Antibody variants against a Ligilactobacillus bacteriocin immunity protein

The target was a bacteriocin immunity protein from Ligilactobacillus: MEEKITENEIVRESYNFILDSSITDNERKAFINFKNSLGVGTEFSSALLDLSGDLRQIAVKNISKHVGLTPNVSEFYQKIVNYGQIKLNWARGLASYGMLF

The starting antibody Fv, with each chain numbered sequentially, was: VH: EVQLVQSGAEVKKPGSSVKVSCKASGGSSMLIYISWVRQAPGQGLEWMGVILIQVGVTNYAQKFQGRVTITADESTSTAYMELSSLRSEDTAVYYCARGKKPEESNNSLAYWGQGTLVTVSS VL: NFMLTQPHSVSESPGKTVTISCTRSSGSFGSYGVQWYQQRPGSAPTTVIYDNSKRPSGVPDRFSGSIDSSSNSASLTISGLKTEDEADYYCQSYGSNNVTMVFGGGTKLTVL

The predicted pose of the binder on its target:
């Protein structure tokens, strides 16, 4: 068992980044958009994919300036990518199990 | 031109609650972060928590978790701090304070309200 | 959790230089930064240094800030002391979540 981050922990850490004094305005906007999506009822996995896409785009946009994501945001980004991979592996396991029935 | 105006002084009994308001005006920023900081007589500054008015997210100092509630009314640009189960040790001046716009970094409390004296006595 | 420790008081003569220290018990000032506030009696605090060494507009250049990673300390230095510099001074830094603020205990500066 690799990753233990939960949906609730992802939400809490994302909301903390909205208040975080060390992150960029573009990063903050991505987290605000994530919160707003959940507030209007967007499904969690879809909102999380949008957040990870927004953070990836911020990192790519600044690559020529040698500016990546803020260190704590970069660490968080890895956690949410890993969460998505664990969910994918769980869905593949359920599909394999269903094939046996 | 940024101004923070707080509600007036209050005298409270132990076990009651107090709610202090902080109205923000001026400036051009769309995001308004309001921190609450208190100062007991003859003592230092103590951070209590923060709210982003437009989004409503909060964070509280561990010491006040469970007793403090910070809320906001975006339409009036007003933040509120409510402290419950008051004790004599909660006698202090309560300040609201605002960070600067994002392009200048918001790593400081650049604007402070006038302070609200809350006295808790039997 | 962490603490910021300041001397209780410092004093110095007009025209001289004083340094007020702030030490951080865990985590570095390089990672979390330091701010300095001045508070005169009966008044709200005002910022004199932010982001370790930057001065807000209107703060005289005789106020300067620095950090020392080897001792995990921050310093507020006031040169050319004036009687109006007599005040309480607080350092402030962020916790590991970069949201929680912690203040030092404050230093009373007396200008004699």
């Amino acid at each position: 068992m690799e990753e233990k981050i939960t949906e609730n922990e992802i939400v809490r850490e994302s909301y903390n980044f909205i208040l975080d004094s060390s992150i960029t305005d573009n990063e903050r906007k991505a987290f605000i958009n994530f919160k707003n999506s959940l507030g209007v009822g967007t499904e969690f996995s879809s909102a999380l994919l949008d957040l990870s896409g927004d953070l990836r785009q911020i990192a790519v946009k600044n690559i020529s300036k040698h500016v990546g994501l803020t260190p704590n945001v970069s660490e968080f980004y890895q956690k949410i990518v890993n969460y998505g991979q664990i969910k994918l592996n769980w869905a593949r396991g359920l599909a394999s199990y269903g094939m046996l029935f | 031109e940024v101004q923070l105006v707080q509600s007036g002084a209050e005298v409270k009994k132990p076990g009651s609650s107090v709610k202090v308001s902080c109205k923000a005006s001026g400036g051009s920023s769309m995001l308004i972060y309001i921190s609450w900081v208190r100062q007991a007589p003859g003592q230092g500054l103590e951070w209590m928590g923060v709210i982003l008015i437009q989004v409503g997210v909060t964070n509280y100092a561990q010491k006040f978790q469970g007793r403090v509630t910070i809320t906001a009314d975006e339409s009036t640009s007003t933040a509120y701090m409510e402290l419950s189960s008051l004790r004599s040790e909660d006698t202090a001046v309560y300040y609201c304070a605002r960070g600067k716009k994002p392009e200048e970094s918001n790593n400081s409390l650049a604007y402070w309200g006038q302070g609200t004296l809350v006295t808790v006595s039997s | 959790n962490f603490m910021l420790t300041q001397p209780h008081s410092v004093s110095e003569s007009p025209g001289k230089t004083v340094t007020i220290s702030c030490t951080r018990s865990s985590g570095s000032f390089g990672s979390y930064g330091v701010q300095w506030y001045q508070q005169r009696p009966g008044s709200a605090p005002t910022t004199v240094i932010y982001d370790n060494s930057k001065r807000p507009s209107g703060v005289p250049d005789r106020f300067s800030g620095s950090i020392d990673s080897s001792s995990n300390s921050a310093s507020l230095t006031i040169s050319g002391l004036k009687t109006e510099d007599e005040a309480d001074y607080y350092c402030q830094s962020y916790g590991s979540n970069n949201v929680t603020m912690v203040f030092g205990g404050g230093t009373k500066l007396t200008v004699l």

Every structure and change in binding here was predicted by computer, and none was measured in the lab.

1. Heavy-chain G99R, in CDR-H3, was likely beneficial for binding relative to the starting design. The glycine had made no steady contact, whereas the arginine hydrogen-bonded to the backbone of target L19 and packed against target S21. Its reach probably helped, although the surroundings changed too. Heavy-chain N59 gained a hydrogen bond to target N16, and light-chain N98 to target D20 and S22, while heavy-chain Y33 and light-chain Y94 and N97 gave up contacts. This mutant became the reference, the design on which further edits were made and judged.

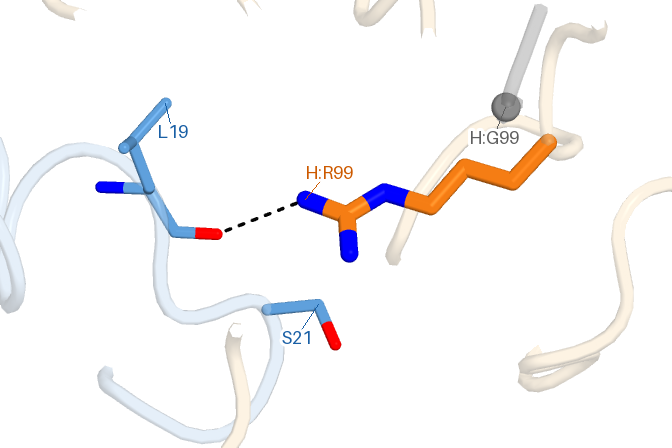
Heavy-chain G99R is shown with target L19 and S21, with the old side chain in gray, the new one in orange and the target's residues in blue. These views use one predicted model apiece and draw its polar contacts as dashes; the discussion ignores those that don't recur across predictions.

2. Modeling suggested that, upon heavy-chain V57Y and light-chain V99I, the binder lost much of its affinity. In the reference, heavy-chain V57 in CDR-H2 sat against the target's helical residues Y15, I18, L19 and K35, and light-chain V99 in CDR-L3 lay against target L19 and D20. The mutant could not be placed reliably. Both edits added bulk, so crowding was plausible, but this pair could not tell us which was responsible.

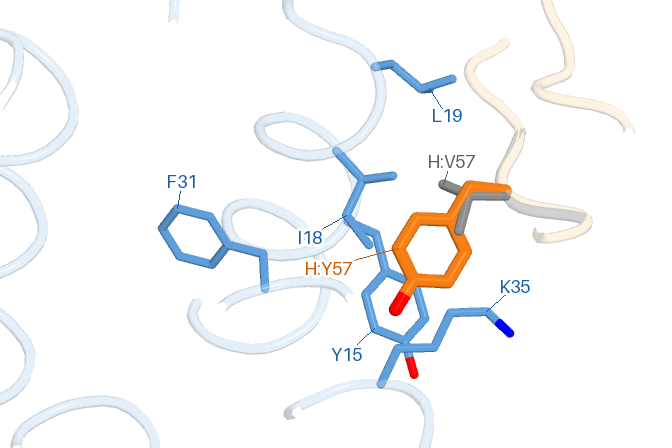
Heavy-chain V57Y is laid onto the earlier design's pose beside target Y15, I18, L19, F31 and K35.

3. The light-chain V99W form was predicted to grip the target far less tightly than the reference. The valine had rested on target L19 and D20, just where a helix gives way to a loop. No trustworthy pose emerged with tryptophan, whose broad rings presumably could not reproduce the fit of a small, branched hydrocarbon. The valine stayed.

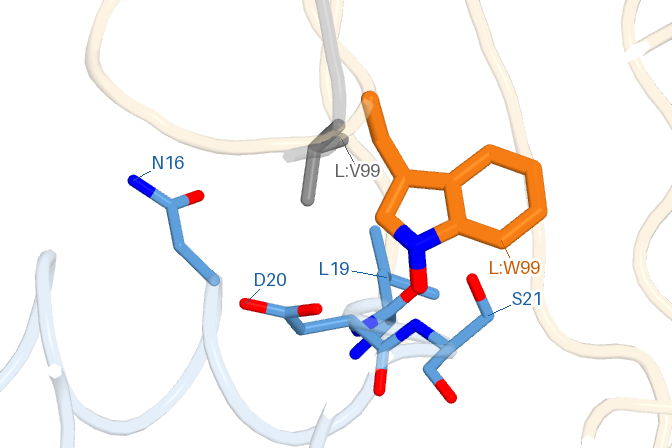
Light-chain V99W is shown with target N16, L19, D20 and S21.

4. In terms of predicted binding, light-chain N98G was a step backward from the reference. This CDR-L3 asparagine had packed against target D20 and hydrogen-bonded to D20 and S22. Glycine only grazed D20, and new packing between light-chain V99 and target N16 did not compensate. An amide suits such a polar loop, so its removal probably explained the decline, though glycine may also have loosened the CDR.

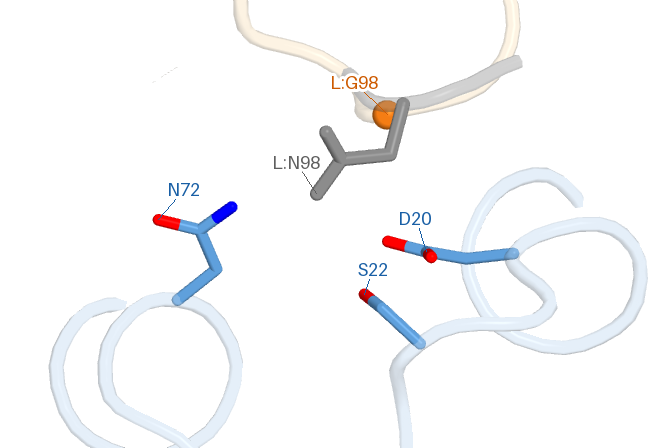
Light-chain N98G is shown with target D20, S22 and N72.

5. Introducing heavy-chain Y33V and V57W together gave a decline in predicted binding. At position 33, in CDR-H1, valine kept the tyrosine's packing on target L19 but lost its hydrogen bond to target R28. At position 57, tryptophan left target I18, L19 and K35 to lie against R12, Y15 and N16, hydrogen-bonding to the last. The whole pose shifted, making some new contacts but pulling heavy-chain V50 off target L19 and heavy-chain V55 off target I32. The large ring may have forced that move, but neither edit was isolated, and neither was kept.

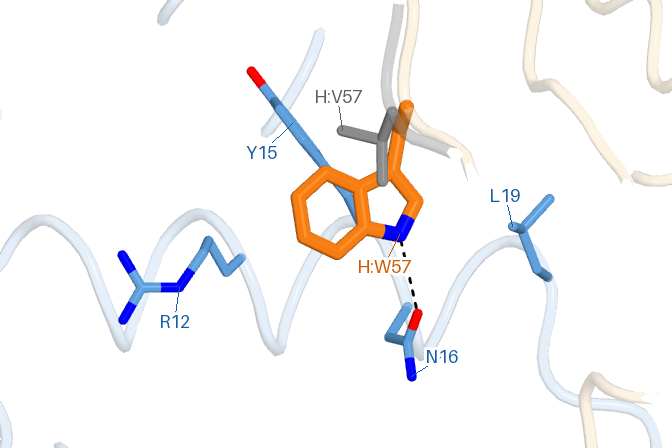
Heavy-chain V57W is shown with target R12, Y15, N16 and L19, with the old binder laid onto the new pose.

6. Heavy-chain T58R with heavy-chain R99G was likely very detrimental to binding relative to the reference. T58, in CDR-H2, had only brushed target L19, while R99 had engaged the L19 backbone and target S21. There was no dependable pose to inspect. Returning to glycine undid the first mutant's edit and presumably cost something, and the arginine at position 58 may have added to the damage.

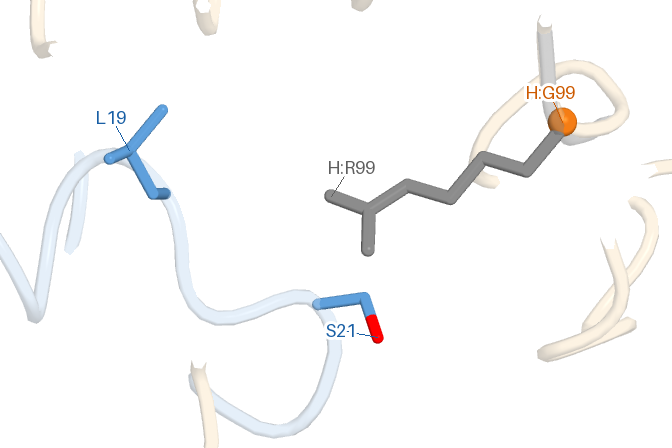
Heavy-chain R99G is laid onto the earlier design's pose beside target L19 and S21.

7. Modeling suggested that, upon heavy-chain V57Y alone, the binder lost a great deal of affinity, and its position on the target became uncertain. So this edit was enough for a loss like the second mutant's, although that did not clear light-chain V99I. The valine had nestled among target Y15, I18, L19 and K35. With tryptophan also having appeared in a poorer mutant, the likely reading was that this spot had too little room for an aromatic ring.

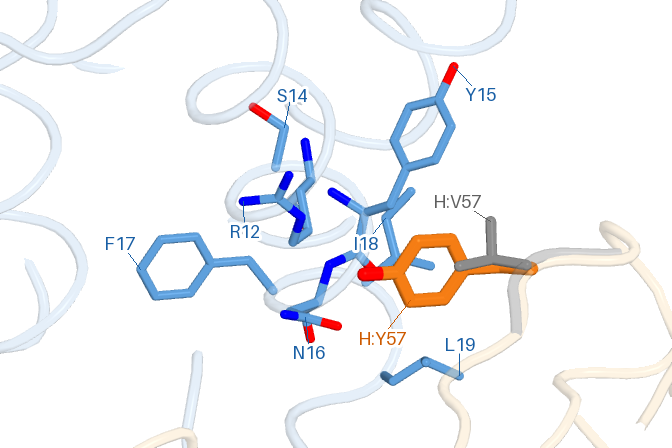
Heavy-chain V57Y is laid onto the earlier design's pose beside target residues including R12, Y15, N16, I18 and L19.

8. The heavy-chain T58F form was predicted to grip the target more tightly than the reference. Yet phenylalanine, like threonine before it, made only glancing contact with target L19. The visible difference lay elsewhere, as heavy-chain Y33 regained its hydrogen bond to the backbone of target I18. The effect may have been indirect, since the contacts at position 58 did not explain it. This mutant, carrying heavy-chain G99R and T58F, became the reference.

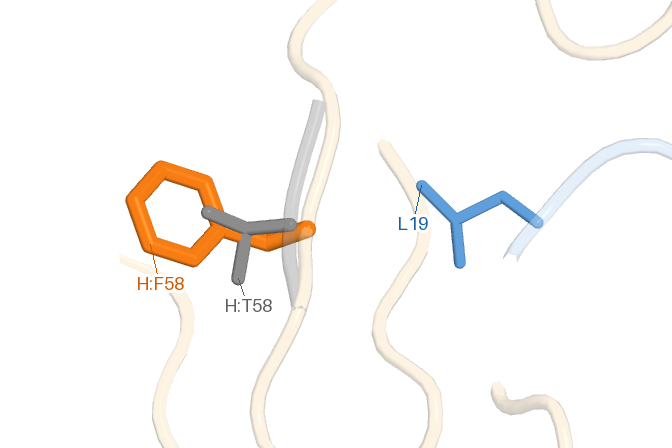
Heavy-chain T58F is shown with target L19.

9. In terms of predicted binding, light-chain N97V was a long step backward from the reference. This CDR-L3 asparagine had only skimmed target N16 and D20, and the mutant gave no reliable pose, so the contacts left the size of the loss unexplained. Asparagine can adopt backbone shapes that valine finds difficult, and it may have been supporting the turn that presented light-chain N98 and V99.

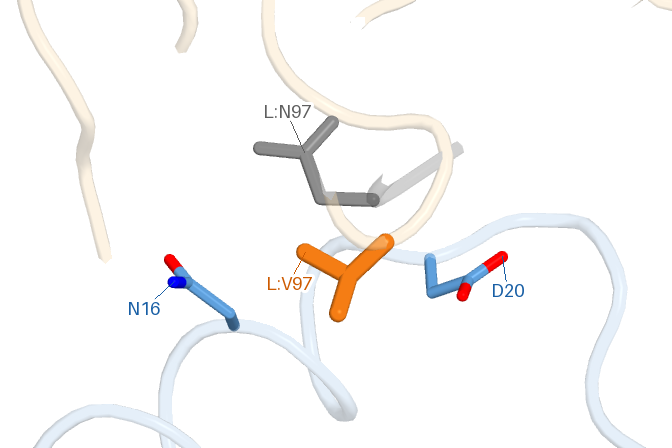
Light-chain N97V is shown with target N16 and D20.

10. Introducing heavy-chain Y33L gave essentially no shift in predicted binding. Leucine still packed against target L19, but the tyrosine's hydrogen bonds to target R28 and the I18 backbone were gone, and heavy-chain V55, V57 and N59 also shed contacts. Meanwhile heavy-chain L31 settled against target D25, R28 and I32. The gains and losses apparently balanced, suggesting that the tyrosine's hydroxyl was dispensable. The reference stayed as it was.

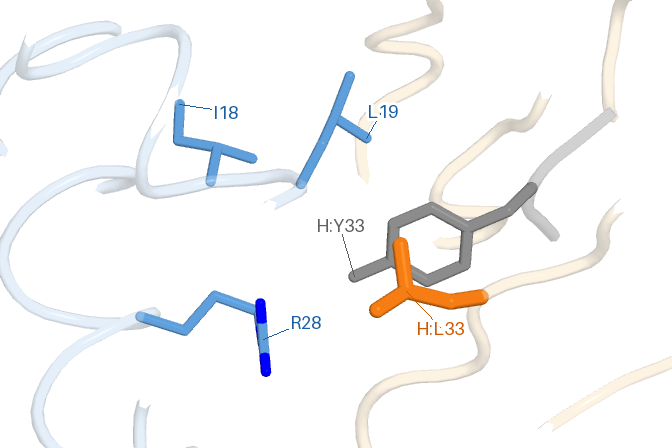
Heavy-chain Y33L is shown with target I18, L19 and R28.

11. Heavy-chain R99T was likely detrimental to binding relative to the reference. Here the arginine had hydrogen-bonded to the backbone of target L19 and to target S21, against which it also packed. Threonine made no lasting contact, and the bond between heavy-chain N59 and target N16 disappeared too. As with glycine, the residue seemed too short to span the gap, and being polar was not enough.

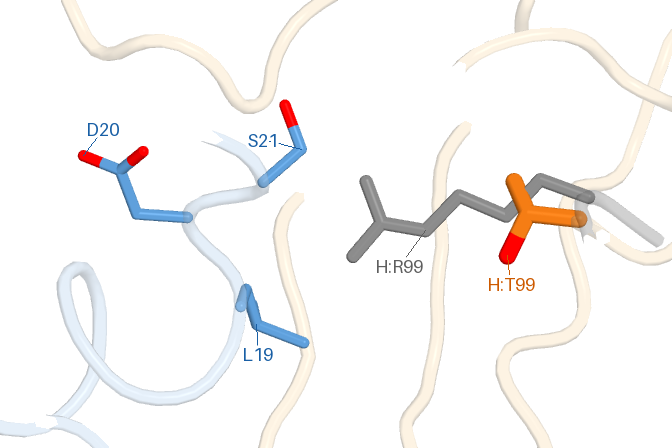
Heavy-chain R99T is shown with target L19, D20 and S21.

12. Modeling suggested that, upon heavy-chain V50A and light-chain V99I, affinity fell steeply. Both valines, in CDR-H2 and CDR-L3 respectively, had pressed against target L19, and the light-chain one also met target D20. No convincing arrangement was found for the mutant. Shrinking one side chain and enlarging the other may have spoiled the fit around L19, but neither edit was tried alone, so the blame could not be divided.

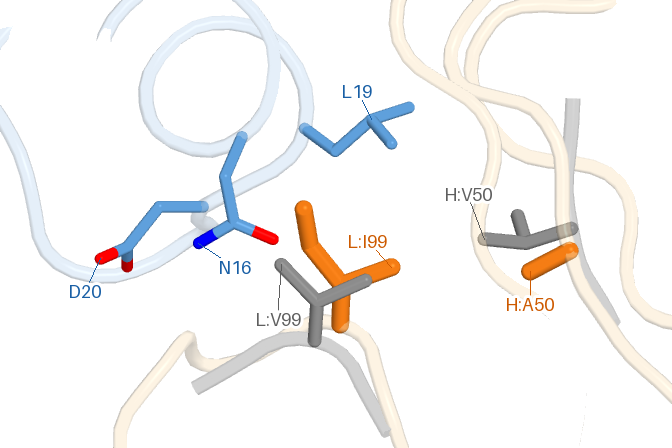
Light-chain V99I and heavy-chain V50A are laid onto the earlier design's pose beside target N16, L19 and D20.

13. The heavy-chain V55I form was predicted to grip the target about as tightly as the reference. At this CDR-H2 position, isoleucine preserved the packing on target I32 and K35 and the hydrogen bond from its own backbone to K35, and it also reached target I18. Elsewhere, heavy-chain R99 came close to the similarly charged target R28, which may have offset the extra packing. There seemed to be room for a slightly larger group, but the edit was not carried forward.

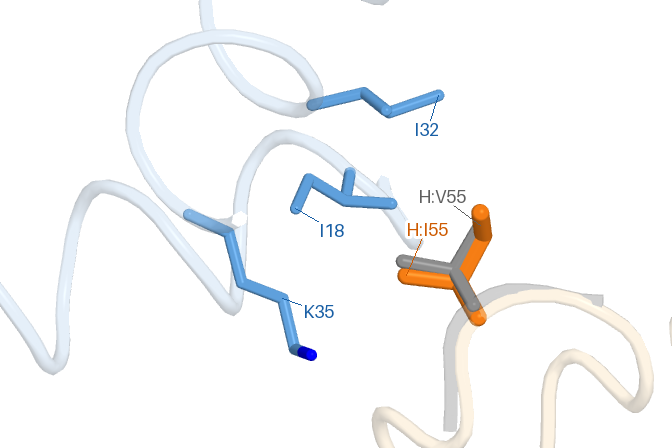
Heavy-chain V55I is shown with target I18, I32 and K35.

14. In terms of predicted binding, heavy-chain L52D with light-chain N98G was a major step backward from the reference. L52, in CDR-H2, had lightly touched target I18 and L19, and N98 had rested against target D20. The mutant's pose was too uncertain to read. N98G had already hurt on an earlier reference, and a carboxylate beside hydrophobic target residues could have added a penalty, although L52D was not tested by itself.

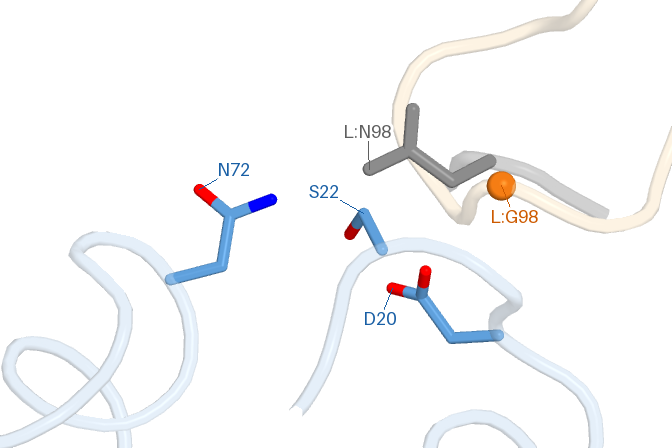
Light-chain N98G is laid onto the earlier design's pose beside target D20, S22 and N72.

15. Introducing light-chain V99T gave a sharp decline in predicted binding, with no well-defined pose. Threonine has nearly the shape of valine but swaps a methyl for a hydroxyl, so bulk was an unlikely cause. The valine had lain against target L19 and D20, and burying a hydroxyl against that leucine would be costly. Taken with the tryptophan result, this suggested a position that needed to be both compact and nonpolar.

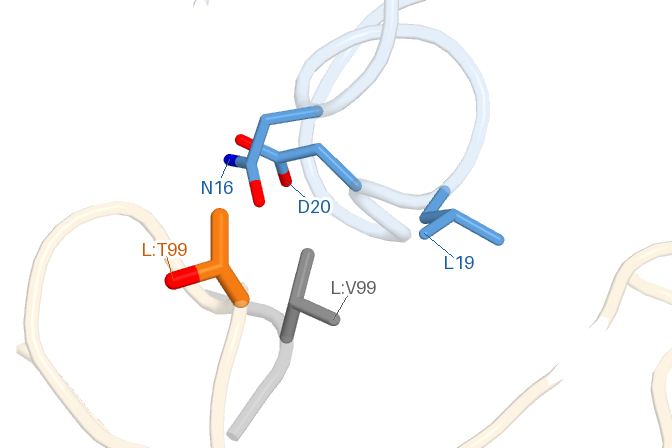
Light-chain V99T is laid onto the earlier design's pose beside target N16, L19 and D20.

16. Heavy-chain Y33L with heavy-chain N107R was likely highly beneficial for binding relative to the reference. In CDR-H3, R107 kept the asparagine's hydrogen bond to target S21 and added packing on target S22. L33 again retained only the contact with target L19, and heavy-chain L31 gained packing on target D25, R28 and K29. Hydrogen bonds were lost from heavy-chain V55, N59 and R99 to target K35, N16 and L19, respectively. Because Y33L alone had been neutral, the gain pointed to N107R, perhaps through its longer reach along the loop. Whether it needed the leucine remained untested. Both edits were kept.

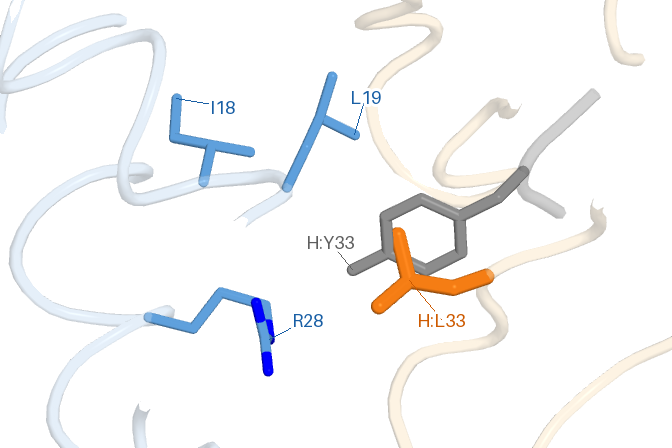
Heavy-chain Y33L is shown with target I18, L19 and R28.

That mutant was the best of the series, with predicted binding far better than the start's. It carried heavy-chain Y33L, T58F, G99R and N107R, and its sequence was: VH: EVQLVQSGAEVKKPGSSVKVSCKASGGSSMLILISWVRQAPGQGLEWMGVILIQVGVFNYAQKFQGRVTITADESTSTAYMELSSLRSEDTAVYYCARRKKPEESNRSLAYWGQGTLVTVSS VL: NFMLTQPHSVSESPGKTVTISCTRSSGSFGSYGVQWYQQRPGSAPTTVIYDNSKRPSGVPDRFSGSIDSSSNSASLTISGLKTEDEADYYCQSYGSNNVTMVFGGGTKLTVL

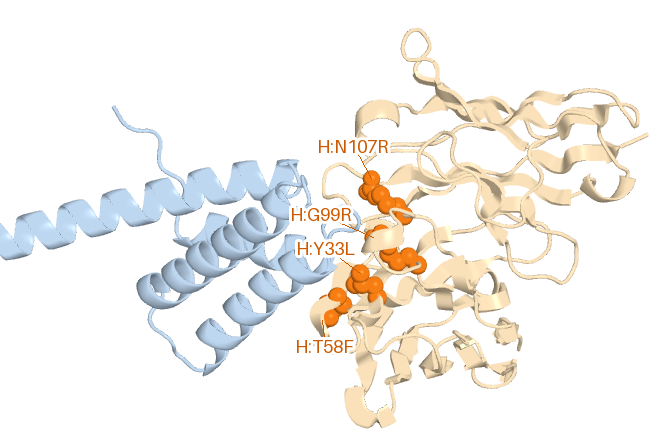
The whole final complex is shown with the target in pale blue, the binder in pale orange and the side chains that differ from the start as orange spheres.

So what did this target want? On its helices, the predictions favored aliphatic side chains. Heavy-chain L33, V50 and V57 and light-chain V99 surrounded target L19, while heavy-chain L31, L52 and V55 covered target I32. Heavy-chain position 33 accepted tyrosine or leucine, and position 55 valine or isoleucine.

Along the target's loop from D20 to S22, the predictions favored hydrogen-bonding residues, namely long arginines at heavy-chain 99 and 107 and asparagine at light-chain 98. They also preferred phenylalanine at heavy-chain 58 and asparagine at light-chain 97, for reasons the contacts did not reveal.

The things to avoid, by these predictions, were aromatic rings at heavy-chain 57, a bulky or polar replacement for light-chain V99, short residues at heavy-chain 99, glycine at light-chain 98 and valine at light-chain 97. Heavy-chain Y33V, V50A, L52D and T58R and light-chain V99I were also suspect, but each was seen only alongside another edit.